The surface this binder covers is a mostly helical face of ribonuclease H from leotiomyceta, where acidic side chains lie among methionines, leucines and threonines. The binder is an 81-residue minibinder.

Target sequence: MVYQIHIYVDGGCRGNGKPGAVGAAAALFKKRFGRWSRASKRLLPRFPAPTNQRAEITAIKLGIEKAMDRIHELHGHPKVRVVIYSDSDYAIKCMTTWIYKWLRNDWTNARGVEVANRDLIEEASDLDDTLRTMAKVKYKWVPRNETKRADDLVNEALDEQ

Starting binder: MRTRVEEIIARLLKPFRRYRLRRYERGDYTYTVAEDEDGRVLAVVGEPRGPRRPLRGGRRYLIFPPWNAKALAEAYAEVRR

Backbone model:
């Protein structure tokens, strides 16, 4: 029997890279009896200023962390499958496709300079490697209306900033 | 401040409260070994030394967690050579 963990993530930013931008990320999974386990966090305000892309990668990281925390709560080390749902084609491609090229070419983009958001993407890749020792992992794109609860948490966290 | 490998080990060993880290350089890899108070190996993480092609499977680290006892023992035996 394979234990299933479904994590919905979202990230958002107001001001998208400009001075004063604020960013947040959220991750949720559904528990028994219609309850949700949820987490959110704020992005650091500078160095660099938050962007939508950085918020979405941060959401992936938070989702992976939440999955690992849940797996550590399980008894007997069962077989686990984790699916991470995101409406960000960019974040999913970072995690599933582009990472292999970047690991081989020393994080160099088509213009010959360092890949944007390398710092966060490397951290996310380390977390993904770790999670894959615990579970089979899949990333799935979904339309925004399927991440509504995560979006609400993101907006709540943005409003508090 | 934790290195990236130390963060990986902390995530693998979150339920374990006490362990010590030791580093070994063997061939093309630097290995970090986590051991409990009795010297029992709990995890091994290998990372390439210097400029490196990606590891097998396209990822940077060799990760041997506590729940894969056979692979962990084989990795530790190789590290000690």
């Amino acid at each position: 029997m394979v234990y299933q963990i479904h994590i919905y993530v979202d990230g958002g930013c107001r001001g998208n890279g400009k001075p004063g931008a604020v960013g947040a990320a959220a991750a949720l999974f559904k528990k028994r009896f219609g309850r949700w386990s949820r987490a959110s966090k704020r992005l650091l305000p500078r160095f660099p200023a938050p962007t939508n892309q950085r918020a979405e990668i941060t959401a992936i990281k938070l989702g992976i962390e939440k999955a690992m925390d849940r797996i550590h709560e399980l008894h007997g080390h069962p077989k686990v499958r984790v699916v991470i749902y995101s409406d960000s084609d960019y974040a999913i491609k970072c995690m599933t496709t582009w990472i292999y090229k970047w690991l081989r070419n020393d994080w160099t983009n088509a213009r010959g300079v360092e890949v944007a958001n390398r710092d966060l993407i490397e951290e996310a890749s380390d977390l993904d490697d770790t999670l894959r020792t615990m579970a089979k992992v899949k990333y799935k794109w979904v339309p925004r209306n399927e991440t509504k609860r995560a979006d609400d948490l993101v907006n709540e966290a943005l409003d508090e900033q | 401040m934790r290195t990236r490998v130390e963060e990986i080990i902390a995530r693998l060993l979150k339920p374990f409260r006490r362990y010590r880290l030791r580093r070994y350089e063997r061939g093309d890899y630097t290995y970090t070994v986590a051991e409990d108070e009795d010297g029992r190996v709990l995890a091994v993480v290998g990372e390439p030394r210097g400029p490196r092609r990606p590891l097998r499977g396209g990822r940077r680290y060799l990760i041997f967690p506590p729940w894969n006892a056979k692979a962990l023992a084989e990795a530790y035996a190789e590290v000690r050579r």

Every structure and binding outcome here comes from a model, and none has been measured. Each mutant is made from, and compared with, the best binder so far, called the incumbent.

## Positions 60 and 61

Binder R60 grazes target D129, and binder Y61 rests on target D126. What follows from R to K at position 60 with Y to S at position 61?

The pair is predicted to impair binding and is dropped. No reliable pose emerges; losing the aromatic ring may be responsible, though neither mutation is tested alone.

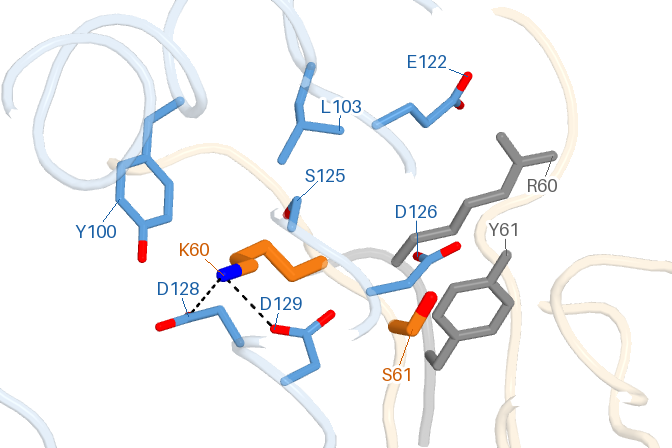
R to K at position 60 and Y to S at position 61 near target D126 and D129, with old side chains gray, new ones orange and target residues blue. Here and below, any dashes link polar atoms that lie close in one sampled model; a bond that most other predictions lack is treated as absent in the text.

## Position 65

Binder P65 only brushes target T133. What does P to N at position 65 do?

Predicted binding improves, making this the incumbent. N65 hydrogen-bonds to target T133, probably the source of the gain, since proline has no polar side chain. Binder W67 gains contact with target I71 but loses its bond to the T133 backbone, and binder R59 loses its bond to target S125.

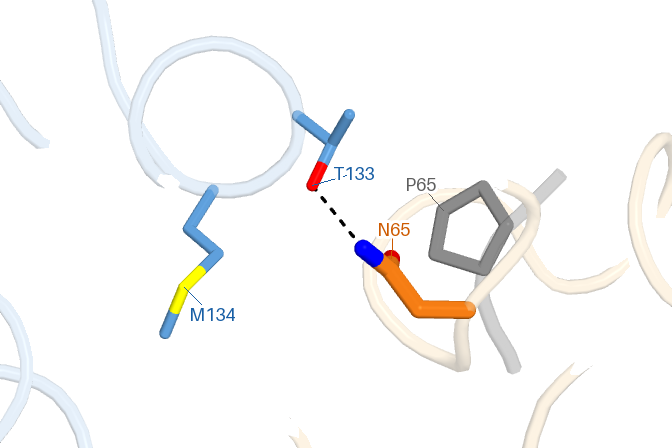
P to N at position 65, beside target T133 and M134.

## Positions 12 and 65

Binder L12, in the first helix, lies against target T130 and M134, while binder N65 bonds to target T133. How does L to S at position 12 fare with N to K at position 65?

This mutant is predicted to impair binding greatly and is discarded. Its placement is uncertain, but it plausibly sacrifices both nonpolar packing and a hydrogen bond.

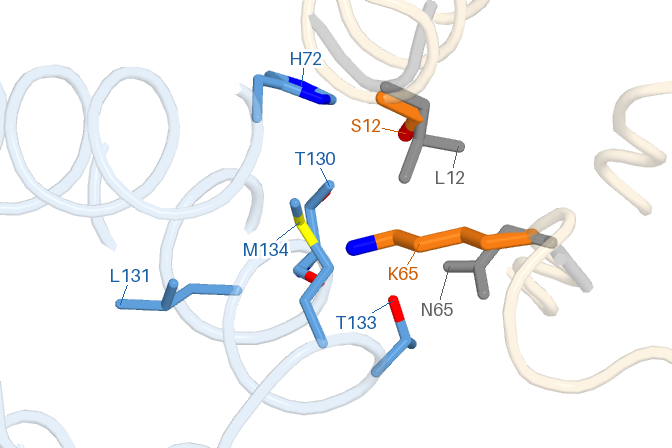
L to S at position 12 and N to K at position 65, overlaid on the incumbent's pose near target T130, T133 and M134.

## Positions 4 and 67

Binder R4 touches target E123 and forms a salt bridge with D126; binder W67 spans target I71, H72, H77 and M134. What about R to H at position 4 with W to M at position 67?

Modelled binding is severely impaired, so the incumbent stays. H4 touches target E122 and offers D126 a hydrogen bond, while M67 reaches only target I71 and M134. The lost charge and lost ring may both matter.

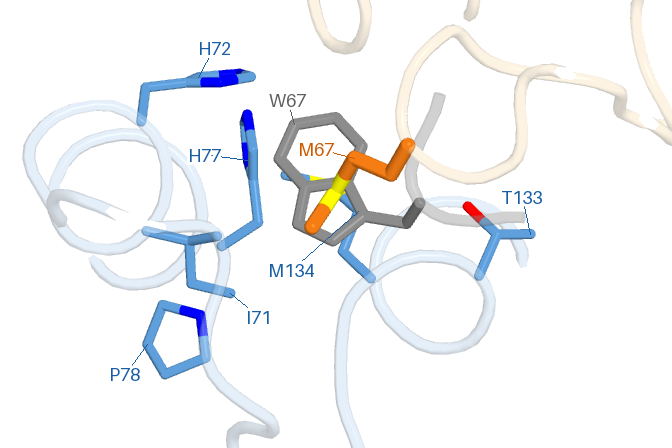
W to M at position 67, among target I71, H72, H77 and M134.

## Positions 4 and 12

Binder R4 pairs with target D126, and binder L12 covers target T130 and M134. What happens with R to K at position 4 and L to K at position 12?

The mutations are predicted to impair binding sharply and are not kept. No dependable pose is found. Lysine preserves the charge at 4, but at 12 it probably puts a charge where nonpolar packing is preferred.

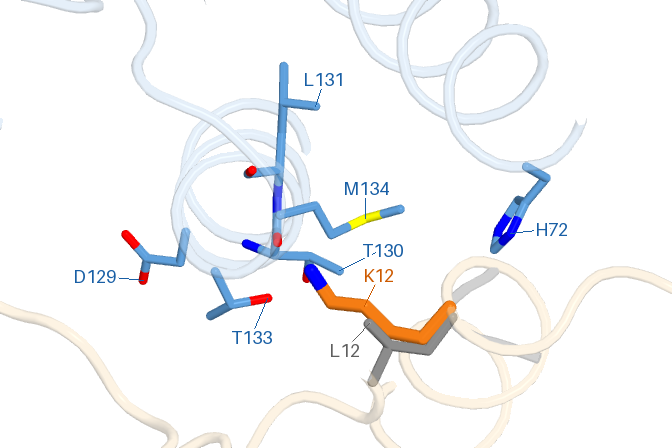
L to K at position 12, overlaid on the incumbent's pose near target T130 and M134.

## Positions 11 and 57

Binder R11 lies along target E65, M68 and L127, with a backbone hydrogen bond to H72; binder G57 skims target Y100. Where do R to L at position 11 and G to D at position 57 lead?

They are predicted to improve binding, and both carry forward. L11 retains target M68, L127 and the H72 bond, suggesting this site chiefly wants a hydrophobic side chain. D57 still only skims target Y100, and binder P54 leaves target L103. Neither mutation's share is isolated.

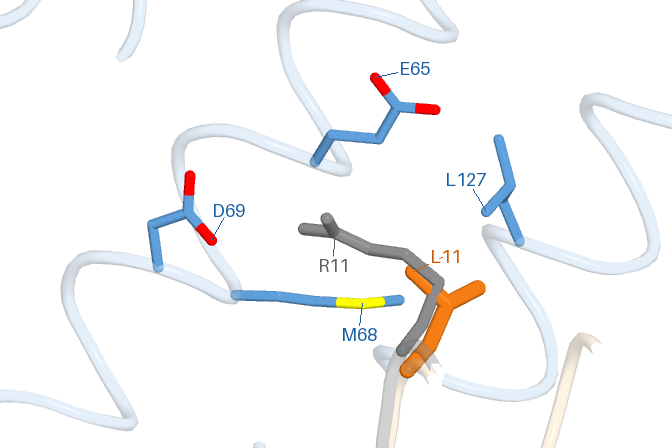
R to L at position 11, beside target E65, M68 and L127.

## Positions 63 and 66

Binder I63, on a strand, sits against target D129 and T133, and binder P66 meets target H77. What comes of I to H at position 63 with P to R at position 66?

Computed binding is greatly impaired, and the incumbent stands. With no trustworthy pose, one can only infer that polar replacements may fit these packing sites poorly.

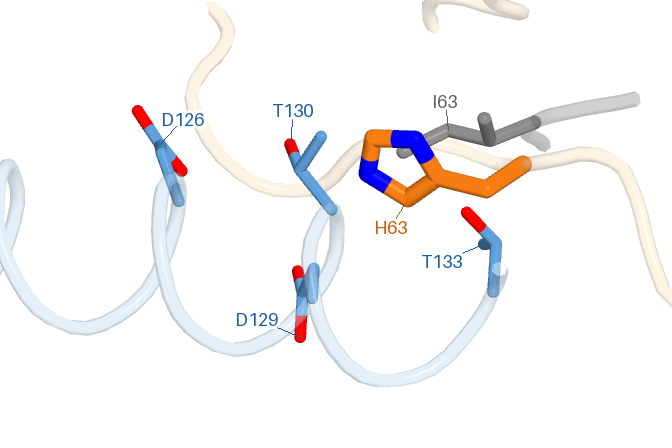
I to H at position 63, overlaid on the incumbent's pose near target D129 and T133.

## Positions 12 and 59

Binder L12 contacts target T130 and M134; binder R59 forms salt bridges with target D128 and D129, near the like-charged R132. How about L to K at position 12 with R to K at position 59?

The pair is predicted to impair binding heavily and is rejected. No clear pose results. Lysine at 12 is again suspect, though lysine at 59 may also bridge two carboxylates less well than arginine.

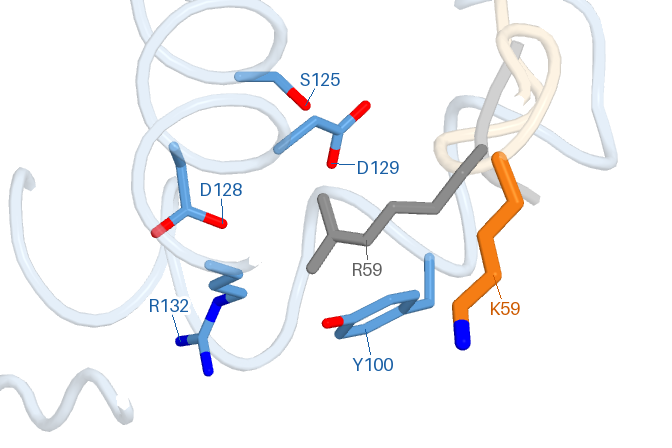
R to K at position 59, overlaid on the incumbent's pose near target D128, D129 and R132.

## Positions 8, 11 and 14

Binder I8 grazes target T130, binder L11 contacts target M68, L127 and H72, and binder K14 pairs with target D69. What do I to L at position 8, L to I at position 11 and K to R at position 14 bring?

They impair predicted binding and are set aside. L8 meets target D126 and L127, and R14 keeps the salt bridge, but I11 holds only target M68. Isoleucine's earlier branching may suit this site less well.

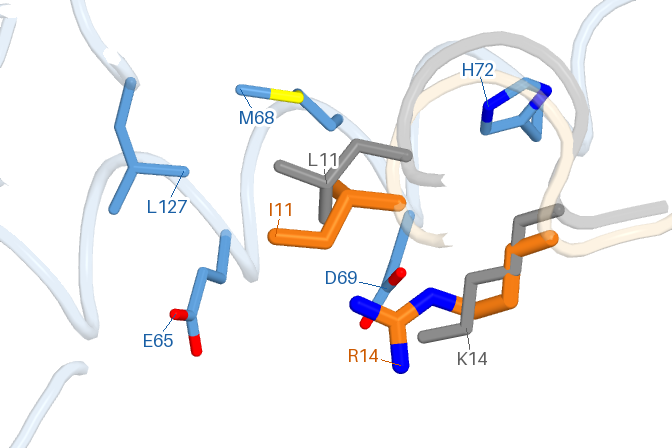
L to I at position 11 and K to R at position 14, near target M68, D69 and L127.

## Positions 4 and 60

Binder R4 makes a salt bridge with target D126, while binder R60 lightly contacts target E122 and D129. What is the effect of R to L at both positions 4 and 60?

It is predicted to impair binding severely, leaving the incumbent in place. The pose is unresolved, but removing positive charges facing an acidic surface is a likely cost.

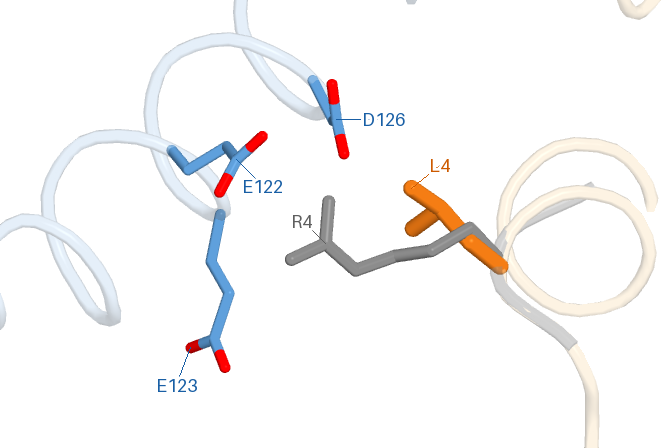
R to L at position 4, overlaid on the incumbent's pose near target E122, E123 and D126.

## Positions 61 and 66

Binder Y61 leans on target D126, and binder P66 on target H77. How do Y to F at position 61 and P to L at position 66 play out?

Modelled binding improves, and this mutant becomes the incumbent. Both loop positions keep the same partners, so the contacts do not explain the gain.

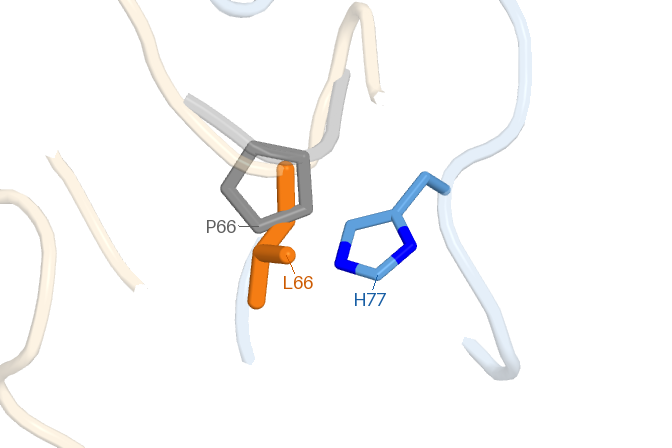
P to L at position 66, beside target H77.

## Positions 11 and 12

Binder L11 and L12 together cover target M68, L127, T130 and M134. What results from L to V at position 11 with L to A at position 12?

Predicted binding is greatly impaired, so both leucines stay. No convincing pose appears; shorter side chains presumably leave this patch underfilled.

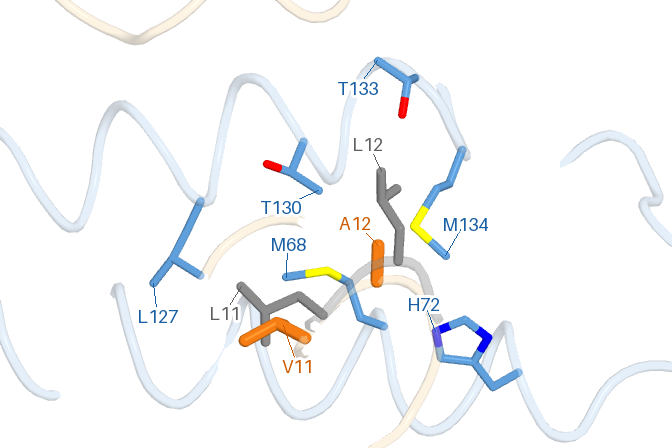
L to V at position 11 and L to A at position 12, overlaid on the incumbent's pose near target M68, L127, T130 and M134.

## Positions 11, 52 and 66

Binder L11 rests on target M68 and L127, binder R52 has no steady partner, and binder L66 meets target H77. What of L to I at position 11, R to Y at position 52 and L to I at position 66?

The combination is predicted to impair binding and is dropped. Y52 finds no steady partner and I66 keeps target H77, but I11 loses target L127 and binder L12 loses target M134. Isoleucine's shape at 11 is again a possible cause.

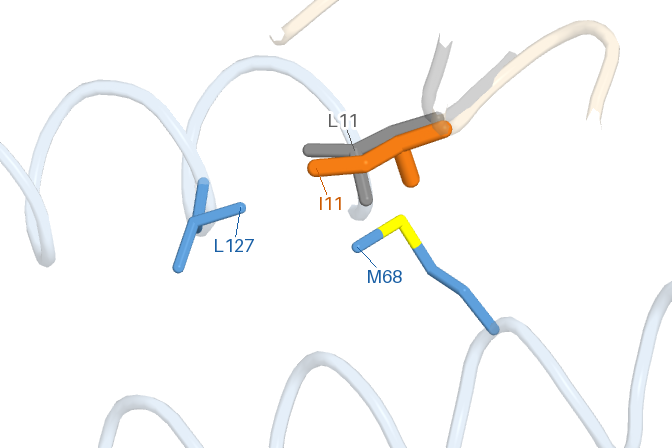
L to I at position 11, beside target M68 and L127.

## Position 69

Binder A69, in the second helix, makes no lasting target contact. Does A to R at position 69 matter?

Predicted binding is essentially unchanged, and the incumbent remains. R69 merely brushes target H77, probably too lightly to count.

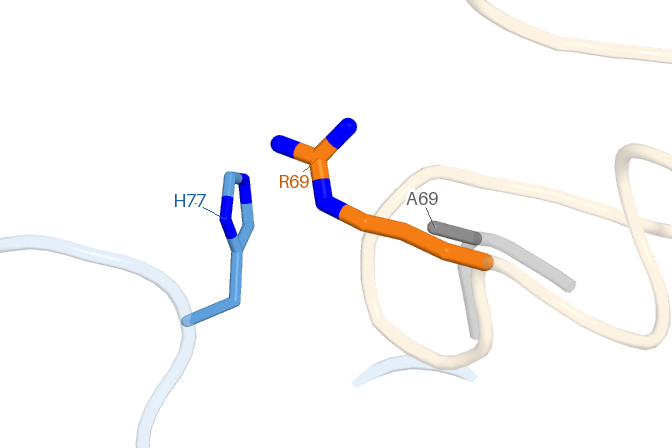
A to R at position 69, near target H77.

## Positions 7, 65 and 69

Binder E7 and A69 lack steady partners, while binder N65 bonds to target T133. What follows from E to R at position 7, N to D at position 65 and A to R at position 69?

Together they are predicted to improve binding, and all are kept. R7 has no steady contact, D65 retains the bond, and R69 grazes target H77. Binder R4 shifts its packing from target D126 to E122 and gains a salt bridge there as binder R60 loses one; binder L12 loses target M134. Added positive charge may suit this acidic face, but no single mutation can be credited.

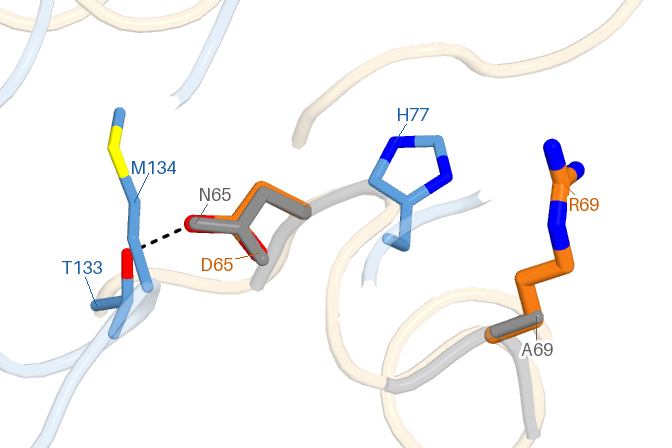
N to D at position 65 and A to R at position 69, near target H77, T133 and M134.

## What the target wants

This incumbent is the best design overall, with predicted binding greatly improved over the start.

Final binder: MRTRVERIIALLLKPFRRYRLRRYERGDYTYTVAEDEDGRVLAVVGEPRGPRRPLRDGRRFLIFDLWNRKALAEAYAEVRR

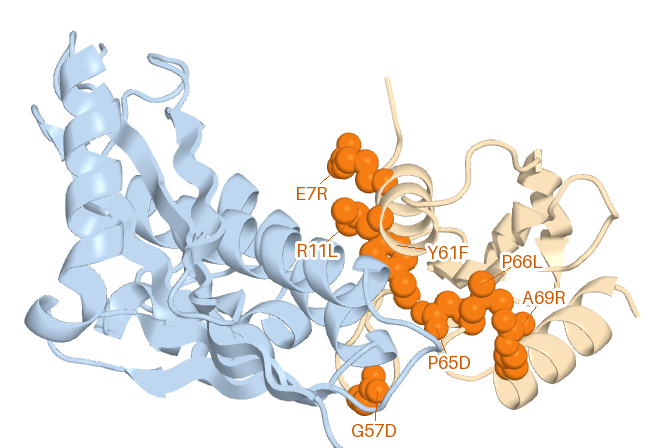
The final complex, with the target pale blue, the binder pale orange and side chains that differ from the start as orange spheres.

The predictions favor leucines at binder positions 11 and 12 against target M68, L127 and T130, isoleucine at 63 against target D129 and T133, and tryptophan at 67 across target I71, H72, H77 and M134. Around these they favor positive side chains facing acids: binder R4 at target E122 and D126, binder K14 at target D69, and binder R59 at target D129. Binder position 65 does well with a short polar partner for target T133, the only gain traced to a single mutation. Phenylalanine at 61 and leucine at 66 are favored as a pair.

The predictions disfavor small or charged residues at binder position 12, isoleucine or valine at 11, losing arginine at 4, losing the rings at 61 or 67, and polar replacements at 63 and 66. Each of these cautions is inferred from mutants carrying several mutations.